# Shaping a minibinder against KdsD

The starting design is a helical minibinder of 89 residues, set against KdsD from a Magnetococcales bacterium. All structures and binding outcomes described here come from computation, not from measurement.

Target sequence: MSTLKTDLTVANVMLPAHEIPVAPTSTILKEILDMMGRYRLGIVCITNQAGKLEGVFTDGDVRRLLLKDQKPFAALFNDDIGVHITKNCTTTTADAPLTVAVDVMGSKRIWDLPVVGQDGVLVGLLHLHPAVSTLLDLRKRQE

Starting design: SEEEEEEEEEEAEEFLERLQRFLRESGYGRLAGFVERMIEGSPAGAWRDPRLPRAFERARRERDRGERAFERALRELFRVMNEIYERYR

Folding the sequences together gives this model.
Amino acid sequence: MSTLKTDLTVANVMLPAHEIPVAPTSTILKEILDMMGRYRLGIVCITNQAGKLEGVFTDGDVRRLLLKDQKPFAALFNDDIGVHITKNCTTTTADAPLTVAVDVMGSKRIWDLPVVGQDGVLVGLLHLHPAVSTLLDLRKRQE
Amino acid sequence: SEEEEEEEEEEAEEFLERLQRFLRESGYGRLAGFVERMIEGSPAGAWRDPRLPRAFERARRERDRGERAFERALRELFRVMNEIYERYR
Repeated sequence: MSTLKTDLTVANVMLPAHEIPVAPTSTILKEILDMMGRYRLGIVCITNQAGKLEGVFTDGDVRRLLLKDQKPFAALFNDDIGVHITKNCTTTTADAPLTVAVDVMGSKRIWDLPVVGQDGVLVGLLHLHPAVSTLLDLRKRQE
Repeated sequence: SEEEEEEEEEEAEEFLERLQRFLRESGYGRLAGFVERMIEGSPAGAWRDPRLPRAFERARRERDRGERAFERALRELFRVMNEIYERYR
């Protein structure tokens, strides 16, 4: 991918923020689970009141939480999601070259990469599959 | 044989449907929904592990012994399912 010549950016392929599951840090876990069941993307982006990305919550995070936390399910499902996310997730920007973003996803073994703009405001989500598919189509044209 | 393999698959599918229904009827619909997604993301034969029916039967027995005992059994059921899921992912 690094040798492919293209003007494509993350913005050309990303899902915009209104098409992905986004929730503030005060959202309770049961609502997060409901969102995950509706969107079926395996991820929810978590933001503050200003729309800045605070972290993500994935299907893997659900499994780890259910195995570690021993409090009653009713109490657990009423926790604010903010207490269960890890801050400082890897991100990209809308104007970043698509090949660079895909290389980051490959090296860090991540399937979904949040896209942020000025001051860390969430603007979208880059899913690996469409990004790779787009680059593979472009490679075939340059052969 | 092919007939034995097809019968075993049908039995496993029926078992998983009973397990998901049990969770929903017991008031754990969100857990049932998440379990459904784990099942959908796994190879068809992954869930034939004999530990799973045993954990399910334990949860059924614990249902009427109080919410705390029941939830411990549900967590054990989920632990078994997660071990199966991780083996095939």

The binder sits on the target through its helices 2 and 5. Helix 2 runs from the target's K30, L33 and D34 toward its R40 and D59. Helix 5 lies along the target's F73, L67 and R63. Each candidate is built from the current lead, initially this design, and compared with it.

## The interface helices and their supports

The first candidate combines G41R, G45E and N82E. Neither glycine makes steady contact with the target, while N82 hydrogen-bonds to the target's R63 and rests against its L67. Predicted binding is sharply reduced, and no reliable pose emerges. Glutamate might seem a natural partner for arginine, but glycines often permit tight turns or close packing, so the trouble may lie in the binder's fold.

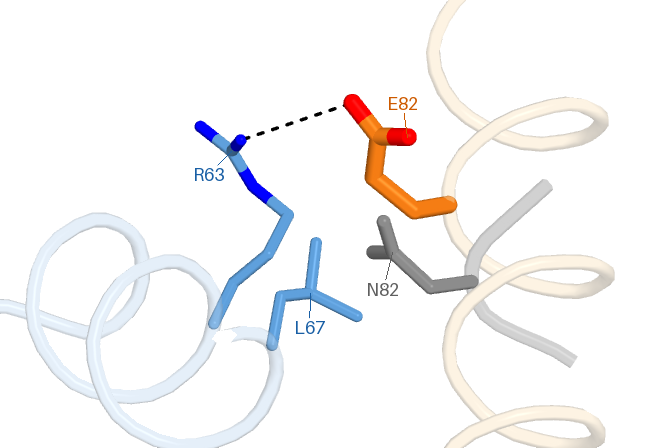
N82E beside target R63 and L67, with the old side chain gray, the new one orange and target residues blue. Here and below, any dashes link polar atoms that lie close in one sampled model; the discussion ignores those that don't recur across predictions.

Next come E71I, L74P and F78M, all in helix 5. E71 touches the target's P72 and hydrogen-bonds to the backbone of its F73, L74 leans on that F73, and F78 covers target R63, L66 and L67. By the model, this candidate is far less likely to bind, and its placement is uncertain. Proline interrupts helical hydrogen bonding, making L74P a plausible culprit, though the other substitutions also disturb contact positions.

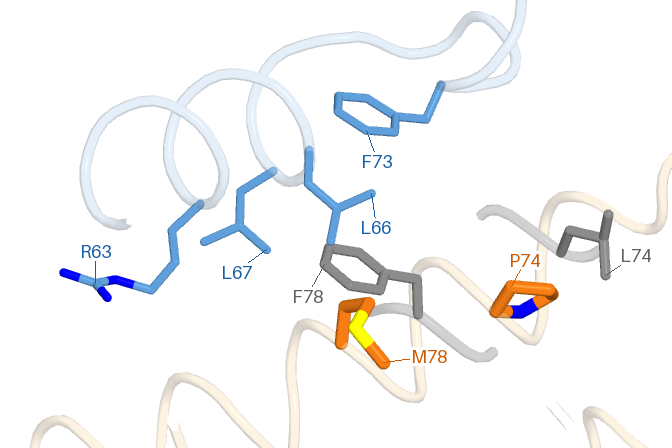
F78M and L74P with target R63, L66, L67 and F73.

A12I and M38L alter a helix 1 alanine with no steady target contact and a helix 2 methionine that only grazes the target's R63. The pair is predicted to be very damaging, leaving no dependable pose. The original contacts do not explain this; branched side chains may fit poorly within the binder.

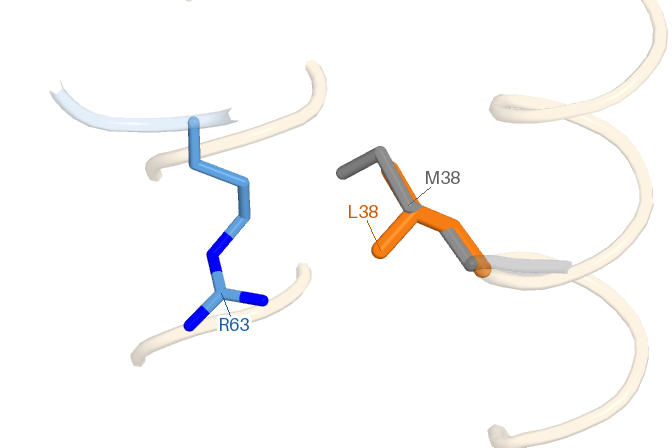
M38L near target R63, overlaid on the lead's pose.

Another candidate carries Y28V, R37K and E86L. Y28 rests on the target's F73. R37 lies against target M36 and R40 and forms a salt bridge with D59, while E86 forms one with target R63. Predicted affinity decreases steeply, and the model cannot settle the complex. Lysine keeps the charge but lacks arginine's broad hydrogen-bonding tip, and leucine cannot form a salt bridge, so both charge pairs may suffer.

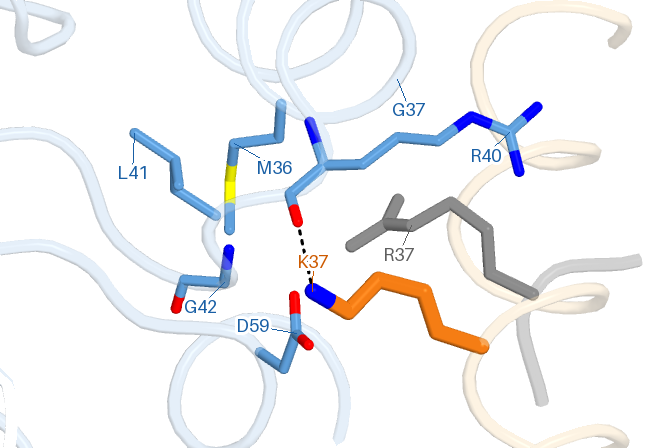
R37K among target M36, G37, R40, L41, G42 and D59.

## Around the target's R63 and D59

F78W and N82W put tryptophans on successive turns of helix 5, where F78 meets target R63, L66 and L67, and N82 meets R63 and L67. Together they are predicted to diminish binding greatly. No trustworthy pose results, but two such large rings could crowd this surface.

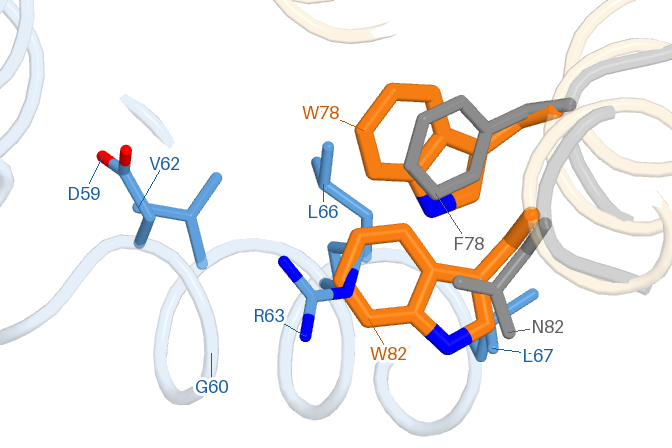
F78W and N82W overlaid on the lead's pose, with target D59, G60, V62, R63, L66 and L67.

M38Y, N82G and E86V replace residues that all approach the target's R63: M38 by a light touch, N82 by a hydrogen bond and E86 by a salt bridge. The model rates this candidate much less likely to bind and finds no convincing placement. Glycine and valine offer the arginine no polar side chain, and both are poor helix formers, which may compound the loss.

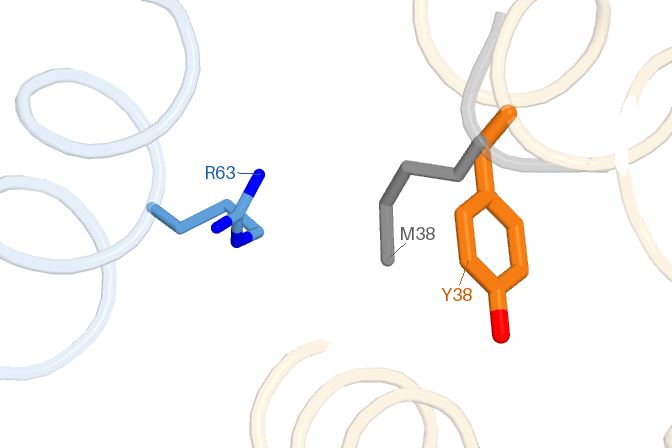
M38Y beside target R63, overlaid on the lead's pose.

The next substitutions are R30E, R37N and F78K. The binder's R30 lies along target K30 and L33, hydrogen-bonds to the K30 backbone and pairs with D34. R37 pairs with target D59, and F78 covers target L66 and L67 beside R63. Predicted binding is heavily reduced, with no clear pose. Electrostatics could account for it: the changes bring an acid near D34, remove the countercharge for D59 and put a base near R63.

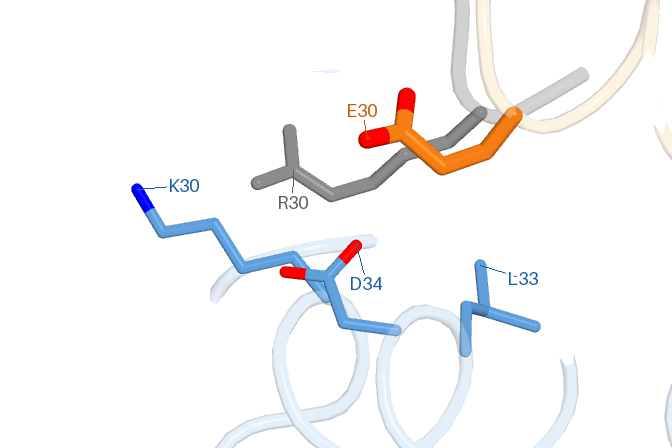
R30E with target K30, L33 and D34, overlaid on the lead's pose.

M38L and G41R now appear together, replacing the methionine that brushes target R63 and a glycine with no steady contact. This combination is predicted to be severely damaging, and the binder's position is unresolved. Each has already appeared in an unfavorable candidate, but neither alone, so blame remains shared.

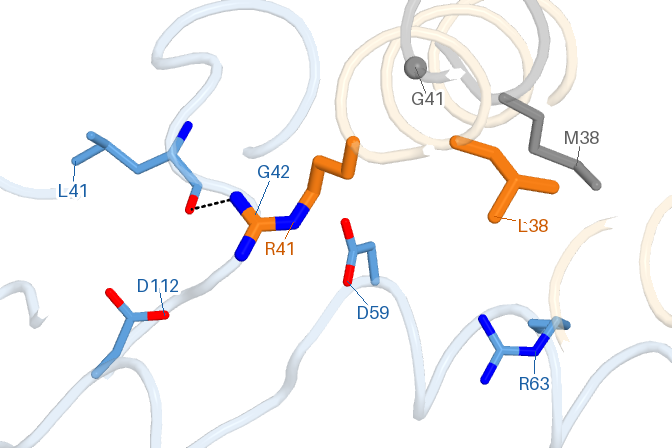
G41R and M38L with target L41, G42, D59, R63 and D112.

E40P and F78S change the binder's salt-bridge partner for target R40 and its ring against target R63, L66 and L67. Predicted affinity decreases markedly, without a credible pose. Proline may distort helix 2, and serine is probably too small and polar to cover the leucines.

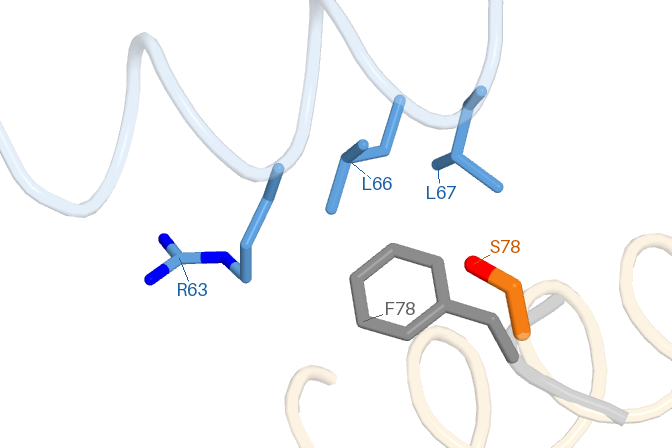
F78S facing target R63, L66 and L67, overlaid on the lead's pose.

## From the target's L33 to its F73

Y28D, L31A and R75M come next. Y28 contacts the target's F73, and L31 just reaches its L66. R75 lies against target Q70 and F73 and hydrogen-bonds to the backbone at D69 and K71. The set is predicted to diminish binding drastically, and no firm pose is found. Likely costs include lost hydrophobic surface and methionine's inability to donate arginine's hydrogen bonds.

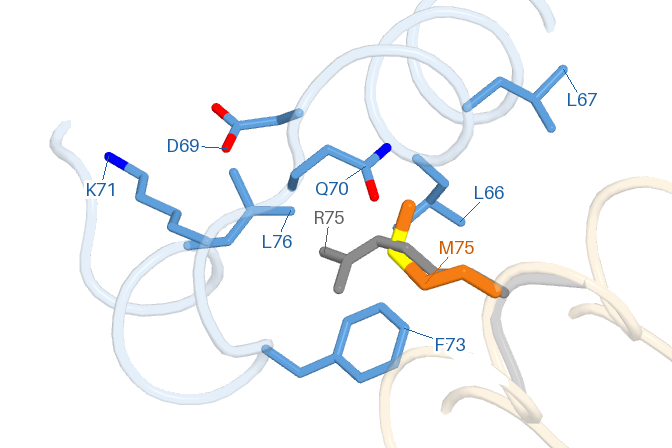
R75M overlaid on the lead's pose, with target L66, L67, D69, Q70, K71, F73 and L76.

The following candidate makes R30Y, F34V and I39A in helix 2. R30 spans target K30, L33 and D34, F34 presses on target D59, V62 and R63, and I39 has no steady contact. It is less likely to bind, by the model. The binder's Y30 reaches target L33 and F77 but gives up the polar bonds, while V34 keeps D59 and V62. The binder's E36 gains a salt bridge to target R40, and F78 loses target R63 and L67. Valine may fill its site too sparsely, or A39 may weaken the binder's core.

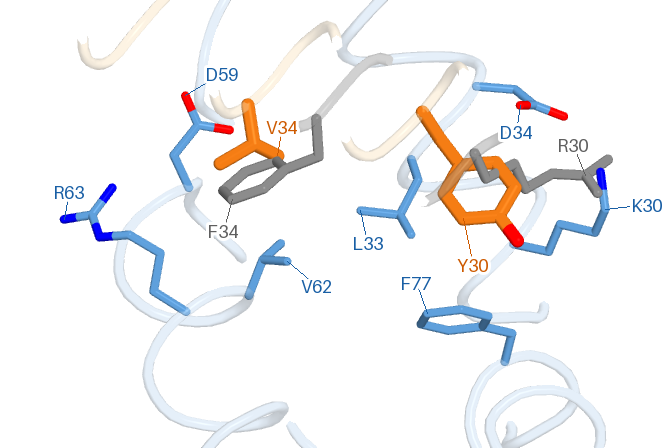
R30Y and F34V with target K30, L33, D34, D59, V62, R63 and F77.

Y28H, E71Q and L74D all replace residues touching the target's F73, with E71 also contacting its P72. Predicted binding is greatly reduced, and no well-defined complex forms. Aspartate against a phenyl ring is a likely liability, since burying a charge without a partner is costly.

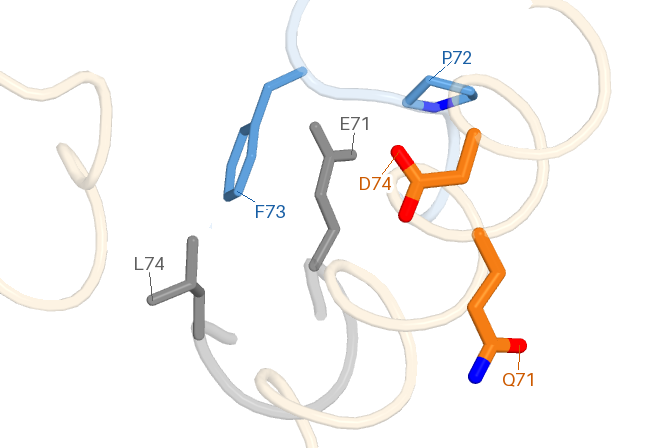
E71Q and L74D beside target P72 and F73, overlaid on the lead's pose.

R30I, F34I and E40R return to helix 2. They replace the arginine paired with target D34, the ring on target D59, V62 and R63, and the glutamate paired with target R40. Predicted affinity increases, and this candidate becomes the current lead.

The binder's I30 nestles against target K30, L33 and F77, and I34 holds D59 and V62. Binder Y28 now reaches target F77 too. The new R40 sits near the target's R40, a like charge, but the binder's E36 takes over the salt bridge. Closer hydrophobic fit may outweigh that repulsion. However, the E36 bridge and F78's loss of target R63 and L67 also occurred in the candidate with F34V, so neither explains the gain by itself.

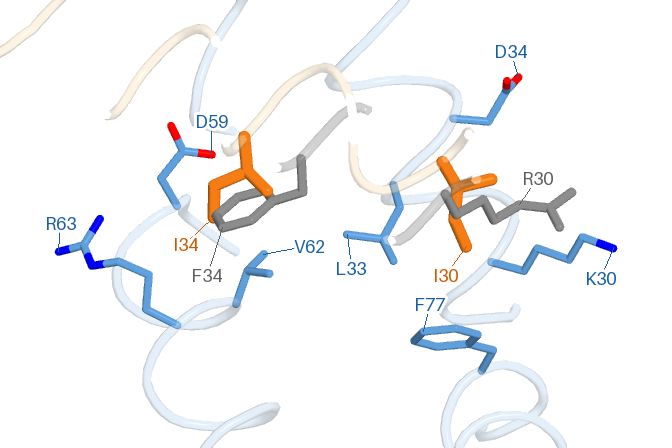
R30I and F34I with target K30, L33, D34, D59, V62, R63 and F77.

## The target's V62, L66 and F77

On this lead, I34T and M38L alter the isoleucine against target D59 and V62 and the methionine now resting on target R63. The candidate is far less likely to bind, by the model. T34 retains only V62. L38 still touches R63 and binder L31 meets target L66, but the salt bridge from binder E86 to R63 disappears. Threonine may be too small and polar here, although M38L is again a suspect.

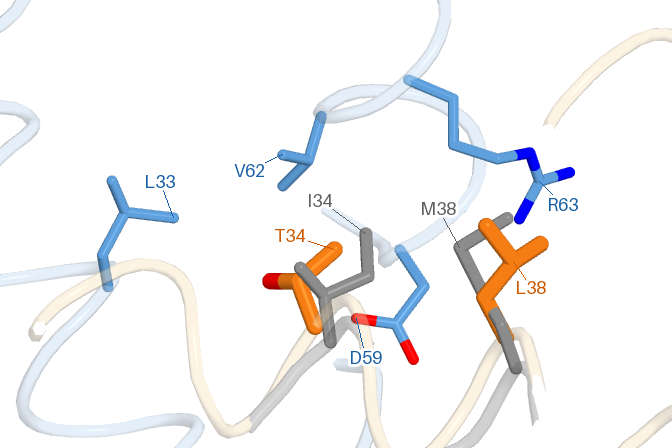
I34T and M38L with target L33, D59, V62 and R63.

R68A, R75Q and N82D change helix 5. R68 has no steady contact. R75 hydrogen-bonds to the target backbone at L66, D69 and K71 and lies against Q70 and F73, while N82 engages target R63 and L67. The trio is predicted to diminish binding. D82 gains a salt bridge with R63, but the shorter Q75 bonds to the backbone at target L66, L67 and K68, and neither it nor binder L74 touches F73. Uncovering that ring may cost more than the salt bridge returns.

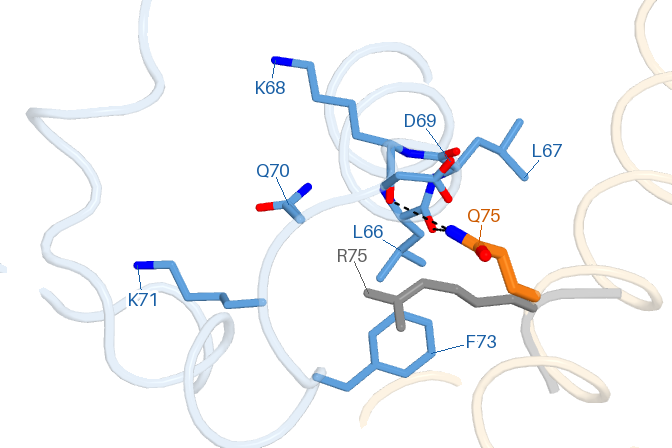
R75Q with target L66, L67, K68, D69, Q70, K71 and F73.

Y28L and I30S replace the tyrosine on target F73 and F77 and the isoleucine on target K30, L33 and F77. Predicted binding is improved, and both substitutions are carried forward. L28 keeps F77, while S30 touches L33 and hydrogen-bonds to target D34. Binder L31, I34 and E67 gain contact with target L66, R63 and P72 respectively, though R75 loses target D69 and Q70. The smaller side chains may let helix 2 settle closer while restoring a polar partner for D34.

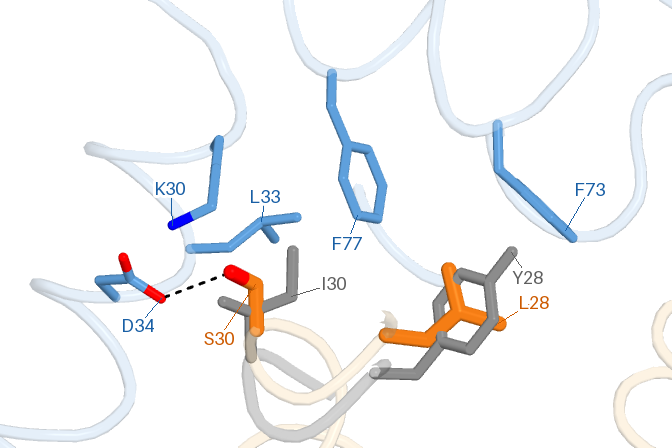
I30S and Y28L with target K30, L33, D34, F73 and F77.

## The complete interface

This last candidate is the best overall. It differs from the start by Y28L, R30S, F34I and E40R, has a confidently modelled interface and is predicted to be far more likely to bind.

Final design: SEEEEEEEEEEAEEFLERLQRFLRESGLGSLAGIVERMIRGSPAGAWRDPRLPRAFERARRERDRGERAFERALRELFRVMNEIYERYR

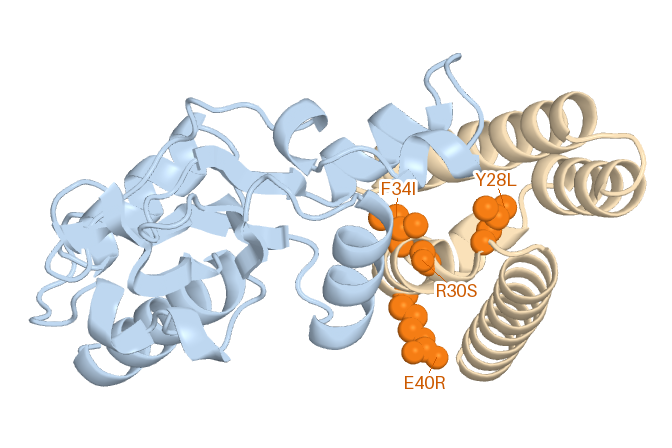
The final complex, target pale blue and binder pale orange, with side chains that differ from the start as orange spheres.

Because substitutions always came in groups, preferences at single positions remain inferences. On helix 2, the predictions favor medium-sized hydrophobic side chains: L28 and L31 against the target's F77, and I34 against its V62. A small hydrogen-bonding residue at binder position 30 suits target D34. Binder R37 supplies the countercharge for target D59, and E36 for target R40.

On helix 5, they favor keeping E71, L74, R75 and F78 around the target's F73, with arginine's long reach to the target backbone and the phenyl ring on target L66. Target R63 is best served by polar N82 and acidic E86, with M38 and Y85 alongside. The predictions argue against prolines in these helices, charges on the hydrophobic patches, paired tryptophans near R63, and casual replacement of the binder's M38 or G41, whose modest contacts may understate their role.